# Tuning a minibinder against a DUF3060 protein

The target is a DUF3060 domain-containing protein from the bacterium Glutamicibacter protophormiae, possibly represented here by just one domain. Its binding site spans short strands and glycine-rich loops, with a mix of hydrophobic and acidic side chains.

Target sequence: MTPLPKDPTSTEGSLGSVPKKTNDDSFQLGFEKILEHAQKKKCSQDTEISEDGQILLLVGNCKEISISGTGNMIVADNARSVEISGAGNIVAVKSVRQVDVSGIGNVVAWRSSDTRSTDSGQSNSLGRHALDGVELAF

The starting design is a 69-residue helical minibinder that meets this site with helices 3 and 4.

Starting sequence: MSARFYRETLRRFLAADSRGRLRVIREFFREAGDEETGRRFLRAARRNPFTAAMGFINYVRLFEKEARQ

The two are predicted to dock like this:
């Protein structure tokens, strides 16, 4: 009914000095906001997150991260792969080689430029810019 | 479901108190025919109302965005 807010990006350009920079500003802000509330969990070779409603920092160089839970917020520095079959998760990984999402309504963001991703689910948002539209109001 | 439905859901959710938010989540997934995901979001809310709220908001926004295409 009510249309989405239509703040033109040209206004953003008129503001010039406002950060309309690389996605790293949005990624970094989102990453840090989640991190401020996260509990630490040490990576294993196959880290599985099947619970719901957790806010986690996965510590170390993760190999495989599998998320089957709902409504989790996950941050990590490094992973080889991330698989998400759950719903409504928000995930940010600085460096990841592969991201596969078969779930629903997930947001997965990364900073690394050589990441491969596959989305076989529904209504997911994947990419280096996936946090740009995400509200993280703690 | 229509983009209007998703947008109204978000409006009601953002305006509601904590009990009202649980009700919005439950009603949304009942209307969507996905009560299993609804139960999981409600379980997330019992563990952490904040992350459940953020997850639900973004979940609905992704569906709204898709419906407007």
């Amino acid at each position: 009914m009510t249309p989405l807010p239509k703040d033109p990006t040209s206004t953003e350009g008129s503001l010039g000095s406002v950060p309309k920079k690389t996605n790293d500003d949005s990624f970094q802000l989102g990453f840090e906001k989640i991190l401020e509330h996260a509990q630490k969990k040490k990576c294993s070779q196959d880290t599985e997150i099947s619970e719901d409603g957790q806010i986690l920092l996965l510590v170390g160089n993760c190999k495989e991260i599998s998320i089957s839970g709902t409504g989790n917020m996950i941050v990590a520095d490094n992973a080889r792969s991330v698989e998400i079959s759950g719903a409504g998760n928000i995930v940010a990984v600085k460096s990841v080689r592969q991201v596969d999402v078969s779930g629903i309504g997930n947001v997965v963001a990364w900073r690394s430029s050589d990441t491969r991703s596959t989305d076989s689910g529904q209504s997911n948002s994947l990419g280096r810019h996936a946090l740009d539209g995400v509200e993280l109001a703690f | 479901m229509s983009a209007r439905f998703y947008r109204e859901t978000l409006r009601r959710f953002l305006a509601a108190d904590s009990r009202g938010r649980l009700r919005v989540i439950r009603e949304f997934f009942r209307e969507a025919g996905d009560e299993e995901t609804g139960r999981r979001f409600l379980r997330a809310a019992r563990r952490n109302p904040f992350t459940a709220a953020m997850g639900f908001i973004n979940y609905v926004r992704l569906f709204e965005k898709e419906a407007r295409q």

All structures and binding effects described here are computer predictions, with no laboratory measurement behind them. Each mutant is built on and compared with the current lead, the best design so far. Substitutions always refer to the binder.

## 1. G55T

What happens when G55 on helix 4, which only grazes target G88, becomes threonine?

Result: The mutant is predicted to bind far more tightly and becomes the current lead. T55 rests against target G71 and I90, and binder N58 now reaches I90 too. The small branched side chain probably fills a gap, and replacing flexible glycine may also steady the helix.

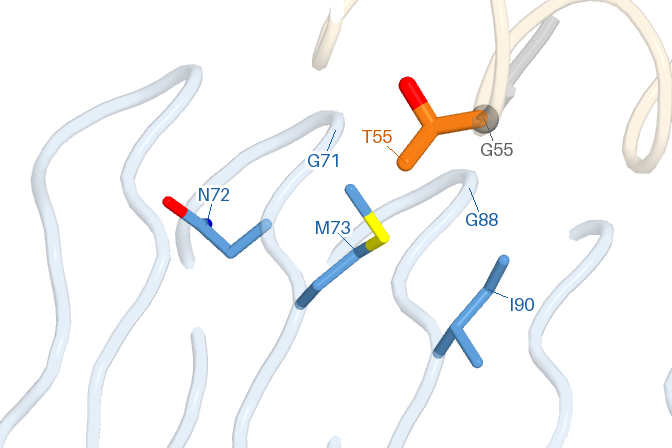
G55T near target G71, G88 and I90, with the old residue gray, the new one orange and target residues blue. Dashes in these pictures mark polar contacts in a single prediction; some don't hold up in repeat predictions, and the text doesn't count them.

## 2. T37Q and F41Y

On helix 3, T37 brushes target T70 and A87, while F41 leans on that same threonine. How do glutamine and tyrosine fare in their places?

Result: Predicted affinity is far lower, and neither substitution is kept. Q37 hydrogen-bonds to target T70 and touches A87, and Y41 retains the ring's contact, but binder R40 stops packing against target D52. Burying extra polar groups may cost more than the new bond returns, though neither substitution can be singled out.

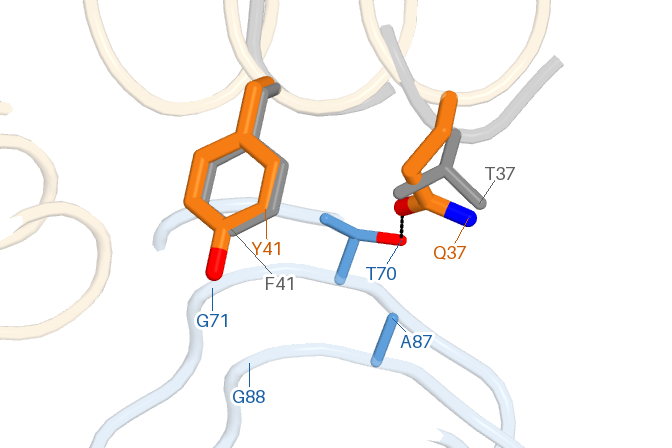
T37Q and F41Y beside target T70, G71, A87 and G88.

## 3. F50W and M54I

Binder F50 touches target A137 and F138, and binder M54 touches target M73, L136 and A137. What do a larger ring and a branched side chain do here?

Result: The mutant ranks higher, so both substitutions join the current lead. W50 spans target H37, I55, M73 and F138, while I54 meets target M73, L136 and F138. Broader coverage of this mostly hydrophobic patch is a plausible reason for the pair's gain.

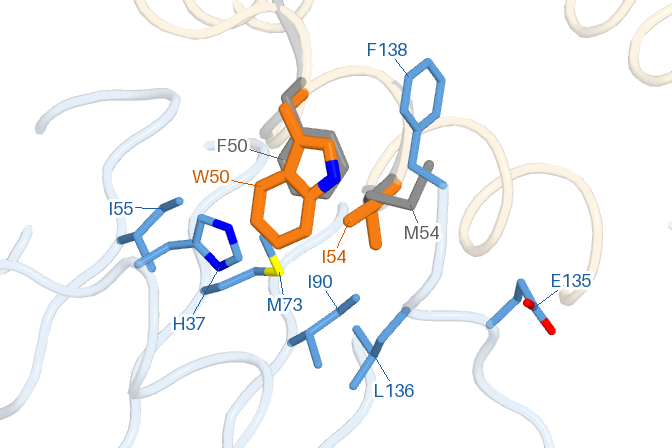
F50W and M54I among target H37, I55, M73, L136 and F138.

## 4. R40Y and A44H

Binder R40 lies against target D52 and T70, and binder A44 also touches that aspartate. What if both become aromatic?

Result: This is a far poorer predicted binder, and the current lead stays. The mutant cannot be placed reliably on the target, so its contacts are unknown. Removing a positive charge while adding bulk beside the acidic loop may be responsible.

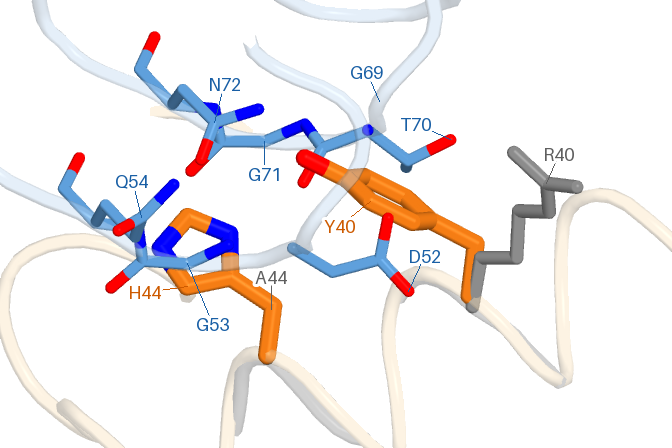
R40Y and A44H overlaid on the current lead's pose, near target D52, G53 and T70.

## 5. N58I and Y59R

Binder N58 touches target I90 and V134 and hydrogen-bonds to the E135 backbone. Its neighbor Y59 covers target G88, I104 and G105. What follows from making the first hydrophobic and the second charged?

Result: The mutant ranks far lower and is dropped. No dependable binding arrangement emerges, leaving only chemical inference: isoleucine cannot make asparagine's side-chain hydrogen bond, and arginine would bring a charge onto an uncharged patch.

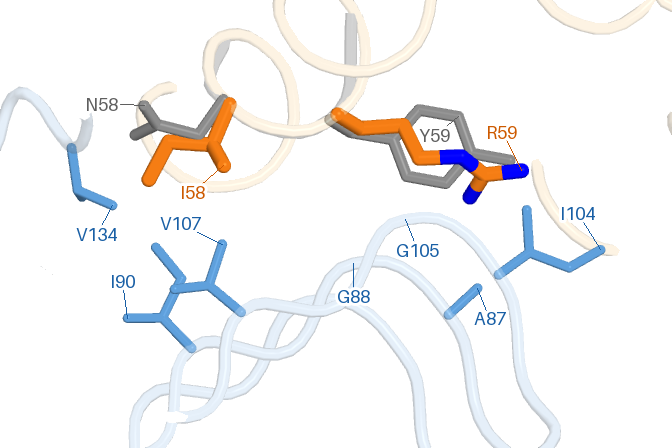
N58I and Y59R overlaid on the current lead's pose, near target G88, I90, I104 and V134.

## 6. R47K and I54Q

Binder R47 forms a salt bridge with target E51 and a hydrogen bond to the D52 backbone. Binder I54 sits against target M73, L136 and F138. How do lysine and glutamine compare?

Result: The pair is predicted to destabilize the complex and is not carried forward. K47 only skims the target. The glutamine touches target M73 and bonds to the A137 backbone, while binder N58 loses its backbone bond. Either the lost polar links or an amide on a hydrophobic patch could explain the decline.

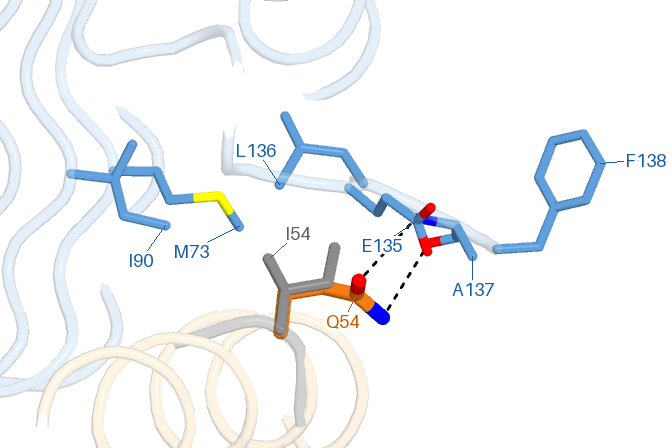
I54Q beside target M73, L136, A137 and F138.

## 7. E66D

Near the end of helix 4, E66 hydrogen-bonds to target S123. Does shortening this acid by one carbon matter?

Result: Predicted affinity is essentially unchanged, so E66 stays. D66 keeps the bond and also nestles against the serine, suggesting that either length can reach it.

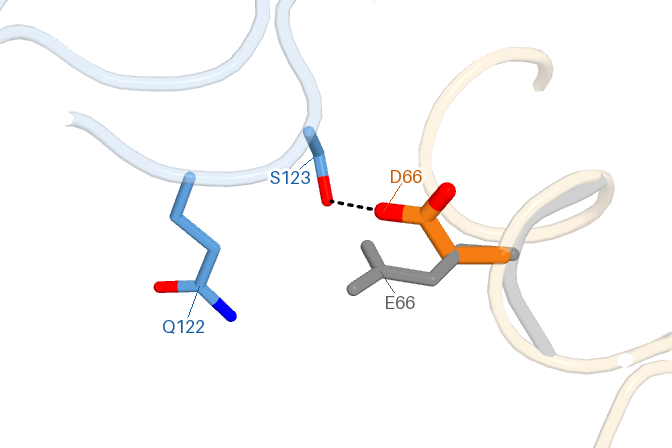
E66D next to target Q122 and S123.

## 8. R40L and E66H

Binder R40 contacts target D52 and T70, and binder E66 bonds to target S123. What happens when leucine and histidine replace these charged residues?

Result: The mutant is predicted to bind more weakly and is set aside. L40 retains only target T70, and H66 touches target S123 without a hydrogen bond. Binder R47 also loses its bond to the target D52 backbone. Weakened polar interactions at either end of the site may contribute.

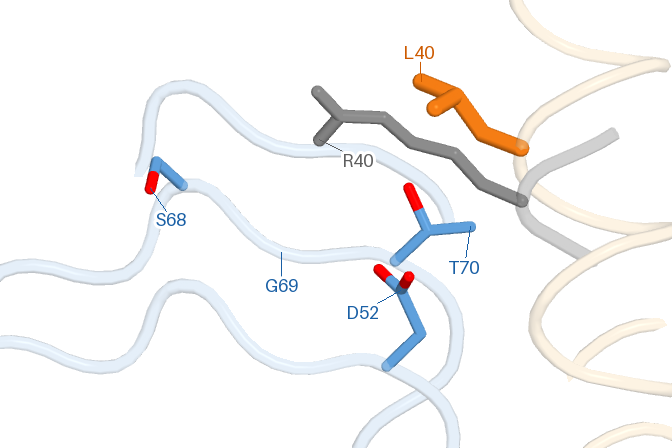
R40L near target D52, S68, G69 and T70.

## 9. A53S

A53 on helix 4 makes no consistent contact with the target. What does adding a hydroxyl do?

Result: The mutant ranks about level with the current lead, which keeps alanine. Serine finds no lasting partner either, which probably explains the indifference despite some shifts in nearby packing.

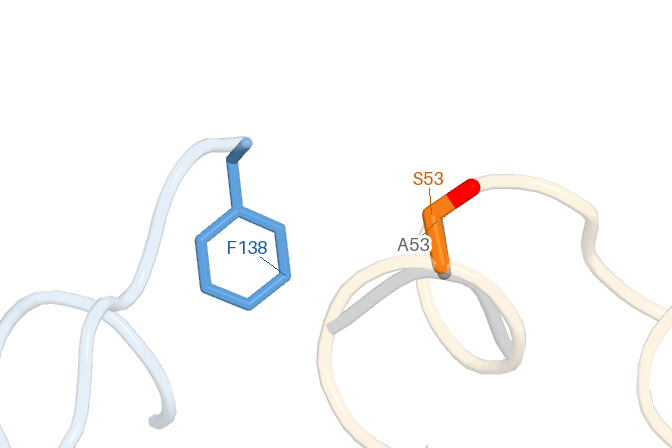
A53S with target F138.

## 10. R47N and Y59M

Binder R47 engages target E51 and the D52 backbone, while binder Y59 lies over target G88, I104 and G105. What is the effect of asparagine and methionine here?

Result: Predicted binding hardly moves, and the current lead is retained. N47 has no stable contact, but binder N48 gains a hydrogen bond to the target G53 backbone, and M59 still covers both target glycines. Such new and retained contacts may offset the missing salt bridge.

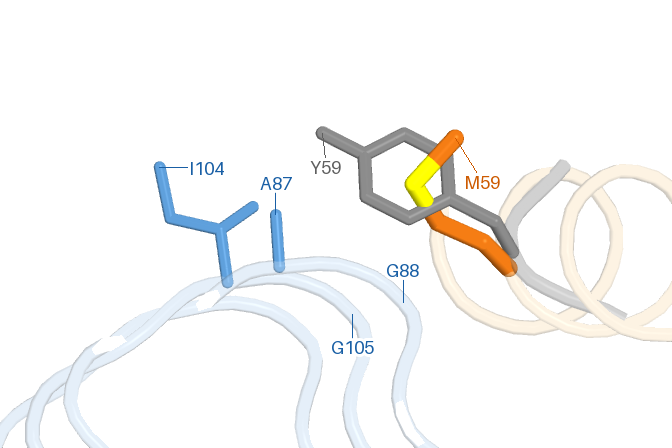
Y59M beside target A87, G88, I104 and G105.

## 11. F41T

The ring of binder F41 rests on target T70. How does a small, polar threonine do instead?

Result: Predicted affinity is much lower, so F41 remains. T41 scarcely reaches target T70, and binder R47 loses its salt bridge to target E51. The ring likely provides packing that helps seat helix 3.

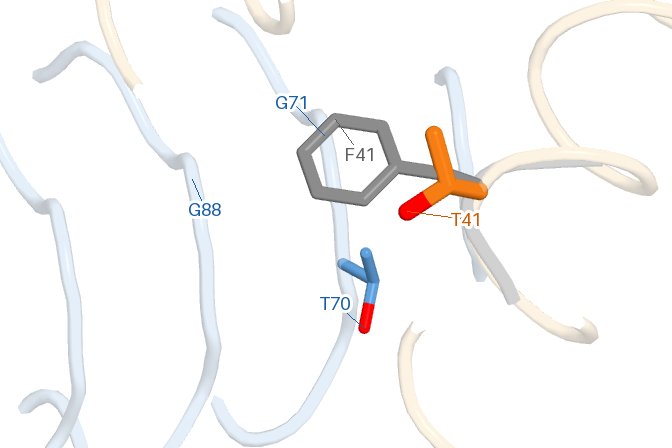
F41T facing target T70, G71 and G88.

## 12. L14K and T51V

L14 on helix 1 has no persistent target contact, whereas T51 on helix 4 sits against target G53, I55 and M73. What comes of adding a charge to one and trading the other's hydroxyl for a methyl?

Result: The pair is predicted to stabilize the complex, making this mutant the current lead. K14 forms a salt bridge with target E135 and touches F138, while V51 keeps threonine's partners. The gain could come from the charge pairing, a better hydrophobic match, or both.

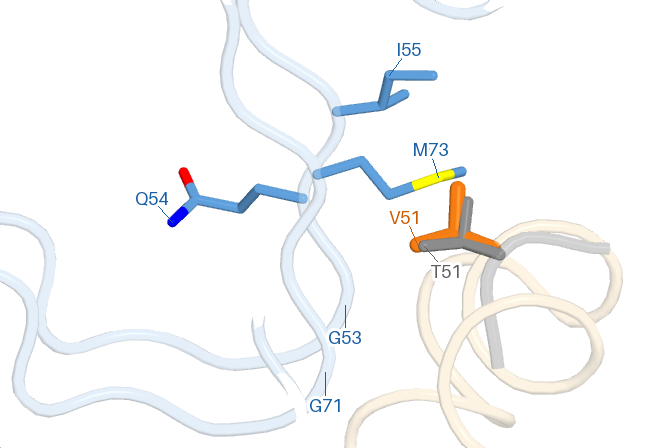
T51V among target G53, I55, G71 and M73.

## 13. R21Y

In the current lead, R21 on helix 2 touches target F138. What changes with a tyrosine there?

Result: The two designs rank about equally, and R21 is kept. Y21 makes only glancing contact with target L4. The arginine's contact therefore seems to contribute little.

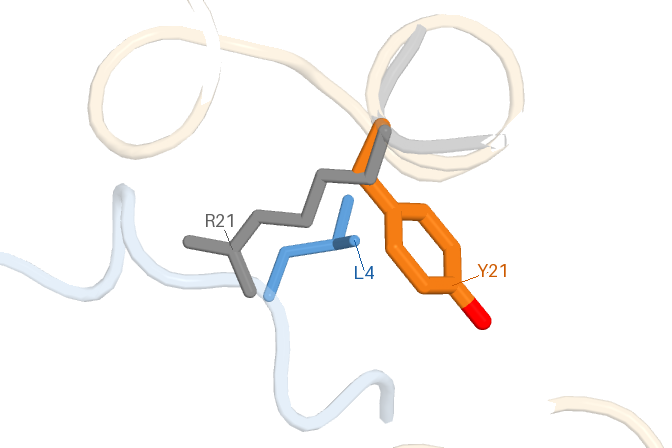
R21Y near target L4, with the earlier binder overlaid on the mutant's pose.

## 14. V51A

Binder V51 contacts target G53, I55 and M73. What happens when it is trimmed to alanine?

Result: Predicted affinity holds roughly steady, and V51 stays in the current lead. A51 still touches target G53 and I55 but no longer reaches M73. Valine's extra bulk appears dispensable, perhaps because binder W50 and I54 also cover that methionine.

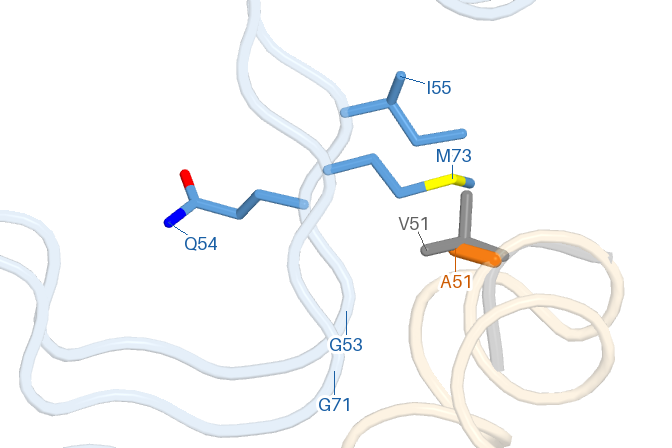
V51A beside target G53, I55 and M73.

## 15. L62F and E66R

Binder L62 lies on target G105 and V107, one helical turn from the bond between binder E66 and target S123. How does this region respond to a ring and a reversed charge?

Result: The mutant is a poorer predicted binder and is discarded. F62 contacts target S125 in place of leucine's partners, and R66 touches target S123 without hydrogen-bonding. Displaced packing and the lost bond are both plausible causes.

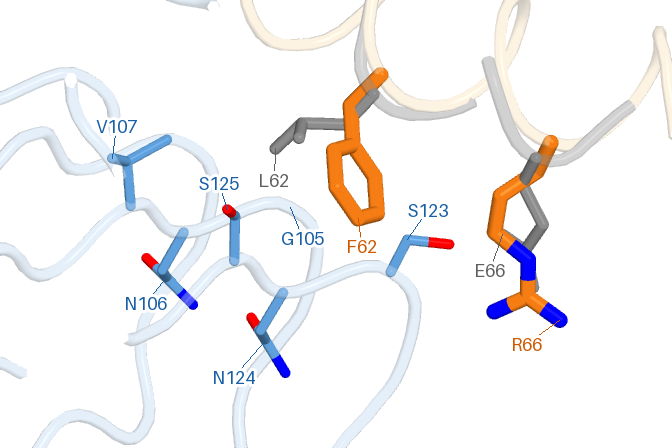
L62F and E66R near target G105, V107, S123 and S125.

## 16. T55L

Binder T55 sits against target G71 and I90. What does a larger, more hydrophobic leucine do there?

Result: The mutant is predicted to bind far more weakly, so threonine stays. L55 adds contacts with target N72 and M73, but binder F41 shifts from target G71 to G88, and binder R47 loses some packing. The space that glycine seemed to underfill is probably too tight for leucine. Touching more residues need not mean fitting better.

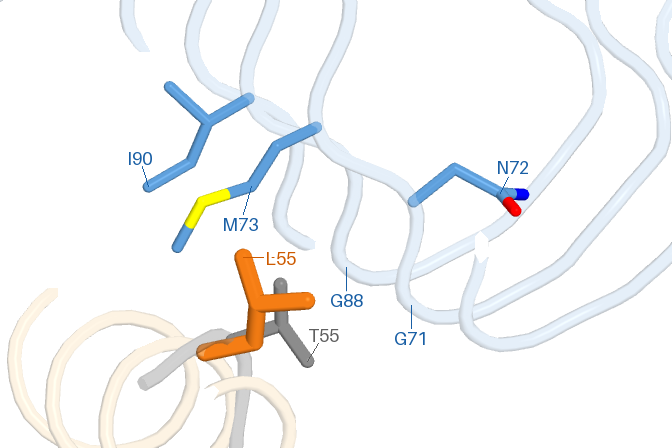
T55L among target G71, N72, M73 and I90.

## 17. F63I

Binder F63 leans on target I104 and S123. How does isoleucine compare with the ring?

Result: There is no appreciable change in rank, and F63 is retained. I63 only brushes those residues, while binder L62 and E66 make additional contact with target S123, possibly compensating.

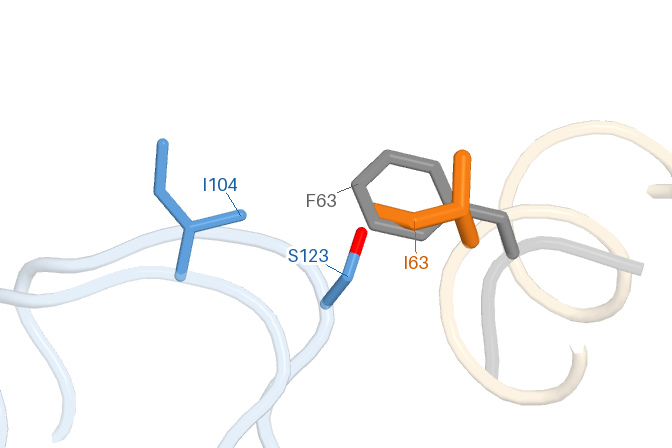
F63I next to target I104 and S123.

## 18. I54M

Binder I54 touches target M73, L136 and F138. What happens if it reverts to the original methionine while W50 remains?

Result: Predicted affinity is about the same, and the current lead keeps I54. Methionine reaches the same target residues, so either hydrophobic side chain seems suitable. This suggests that F50W supplied most of the gain in mutant 3, although the surrounding design has since changed.

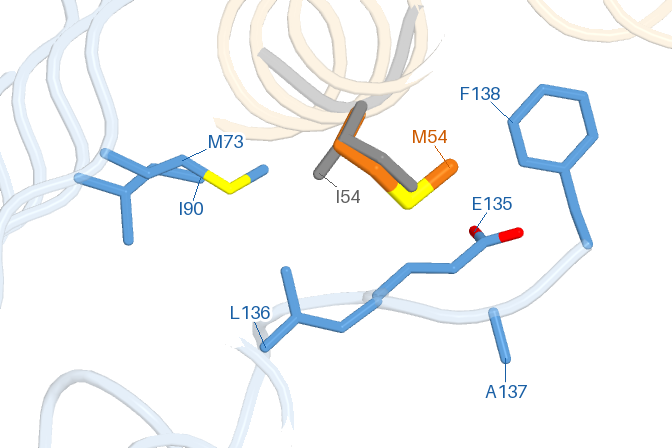
I54M beside target M73, L136 and F138.

## The final design

The best design is mutant 12, which carries L14K, F50W, T51V, M54I and G55T. It ranks far higher than the starting design, and its interface is predicted with confidence.

Final sequence: MSARFYRETLRRFKAADSRGRLRVIREFFREAGDEETGRRFLRAARRNPWVAAITFINYVRLFEKEARQ

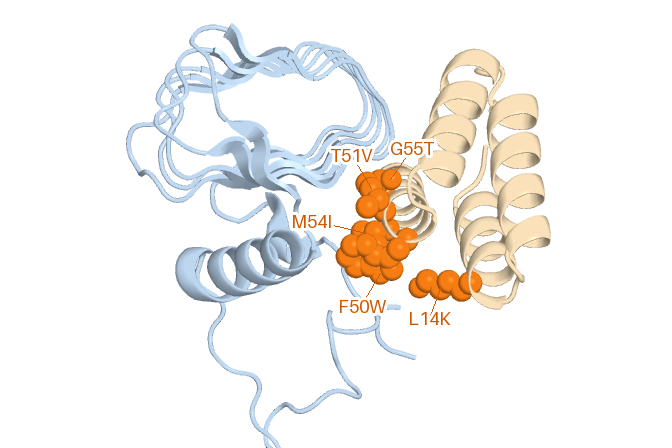
The final complex, with the target pale blue, the binder pale orange and side chains that differ from the start as orange spheres.

## What this target wants from a binder

The predictions favor a closely fitted helix 4 across the target's hydrophobic patch of I55, M73 and I90. Binder position 55 gives the clearest lesson: threonine against target G71 and I90 ranks far above both smaller glycine and larger leucine. Nearby on the binder, the favored choices are a broad aromatic such as tryptophan at 50, a small nonpolar valine or alanine at 51, and a hydrophobic isoleucine or methionine at 54.

On helix 3, the predictions favor phenylalanine at 41 against target T70. They also lean toward arginine at 40 beside target D52, lysine at 14 pairing with target E135, asparagine at 58 bonding to that residue's backbone, leucine at 62 on target G105 and V107, and an acid at 66 for target S123. Those preferences rest largely on paired substitutions, so they are less certain.

Binder positions 21, 53 and 63 tolerate the substitutions tried, while 47 and 59 accept asparagine and methionine together. For predicted affinity, the clearest things to avoid are leaving position 55 empty or overfilling it, and shrinking F41 to threonine. The pairs T37Q with F41Y, R40Y with A44H, and N58I with Y59R are strongly disfavored as well.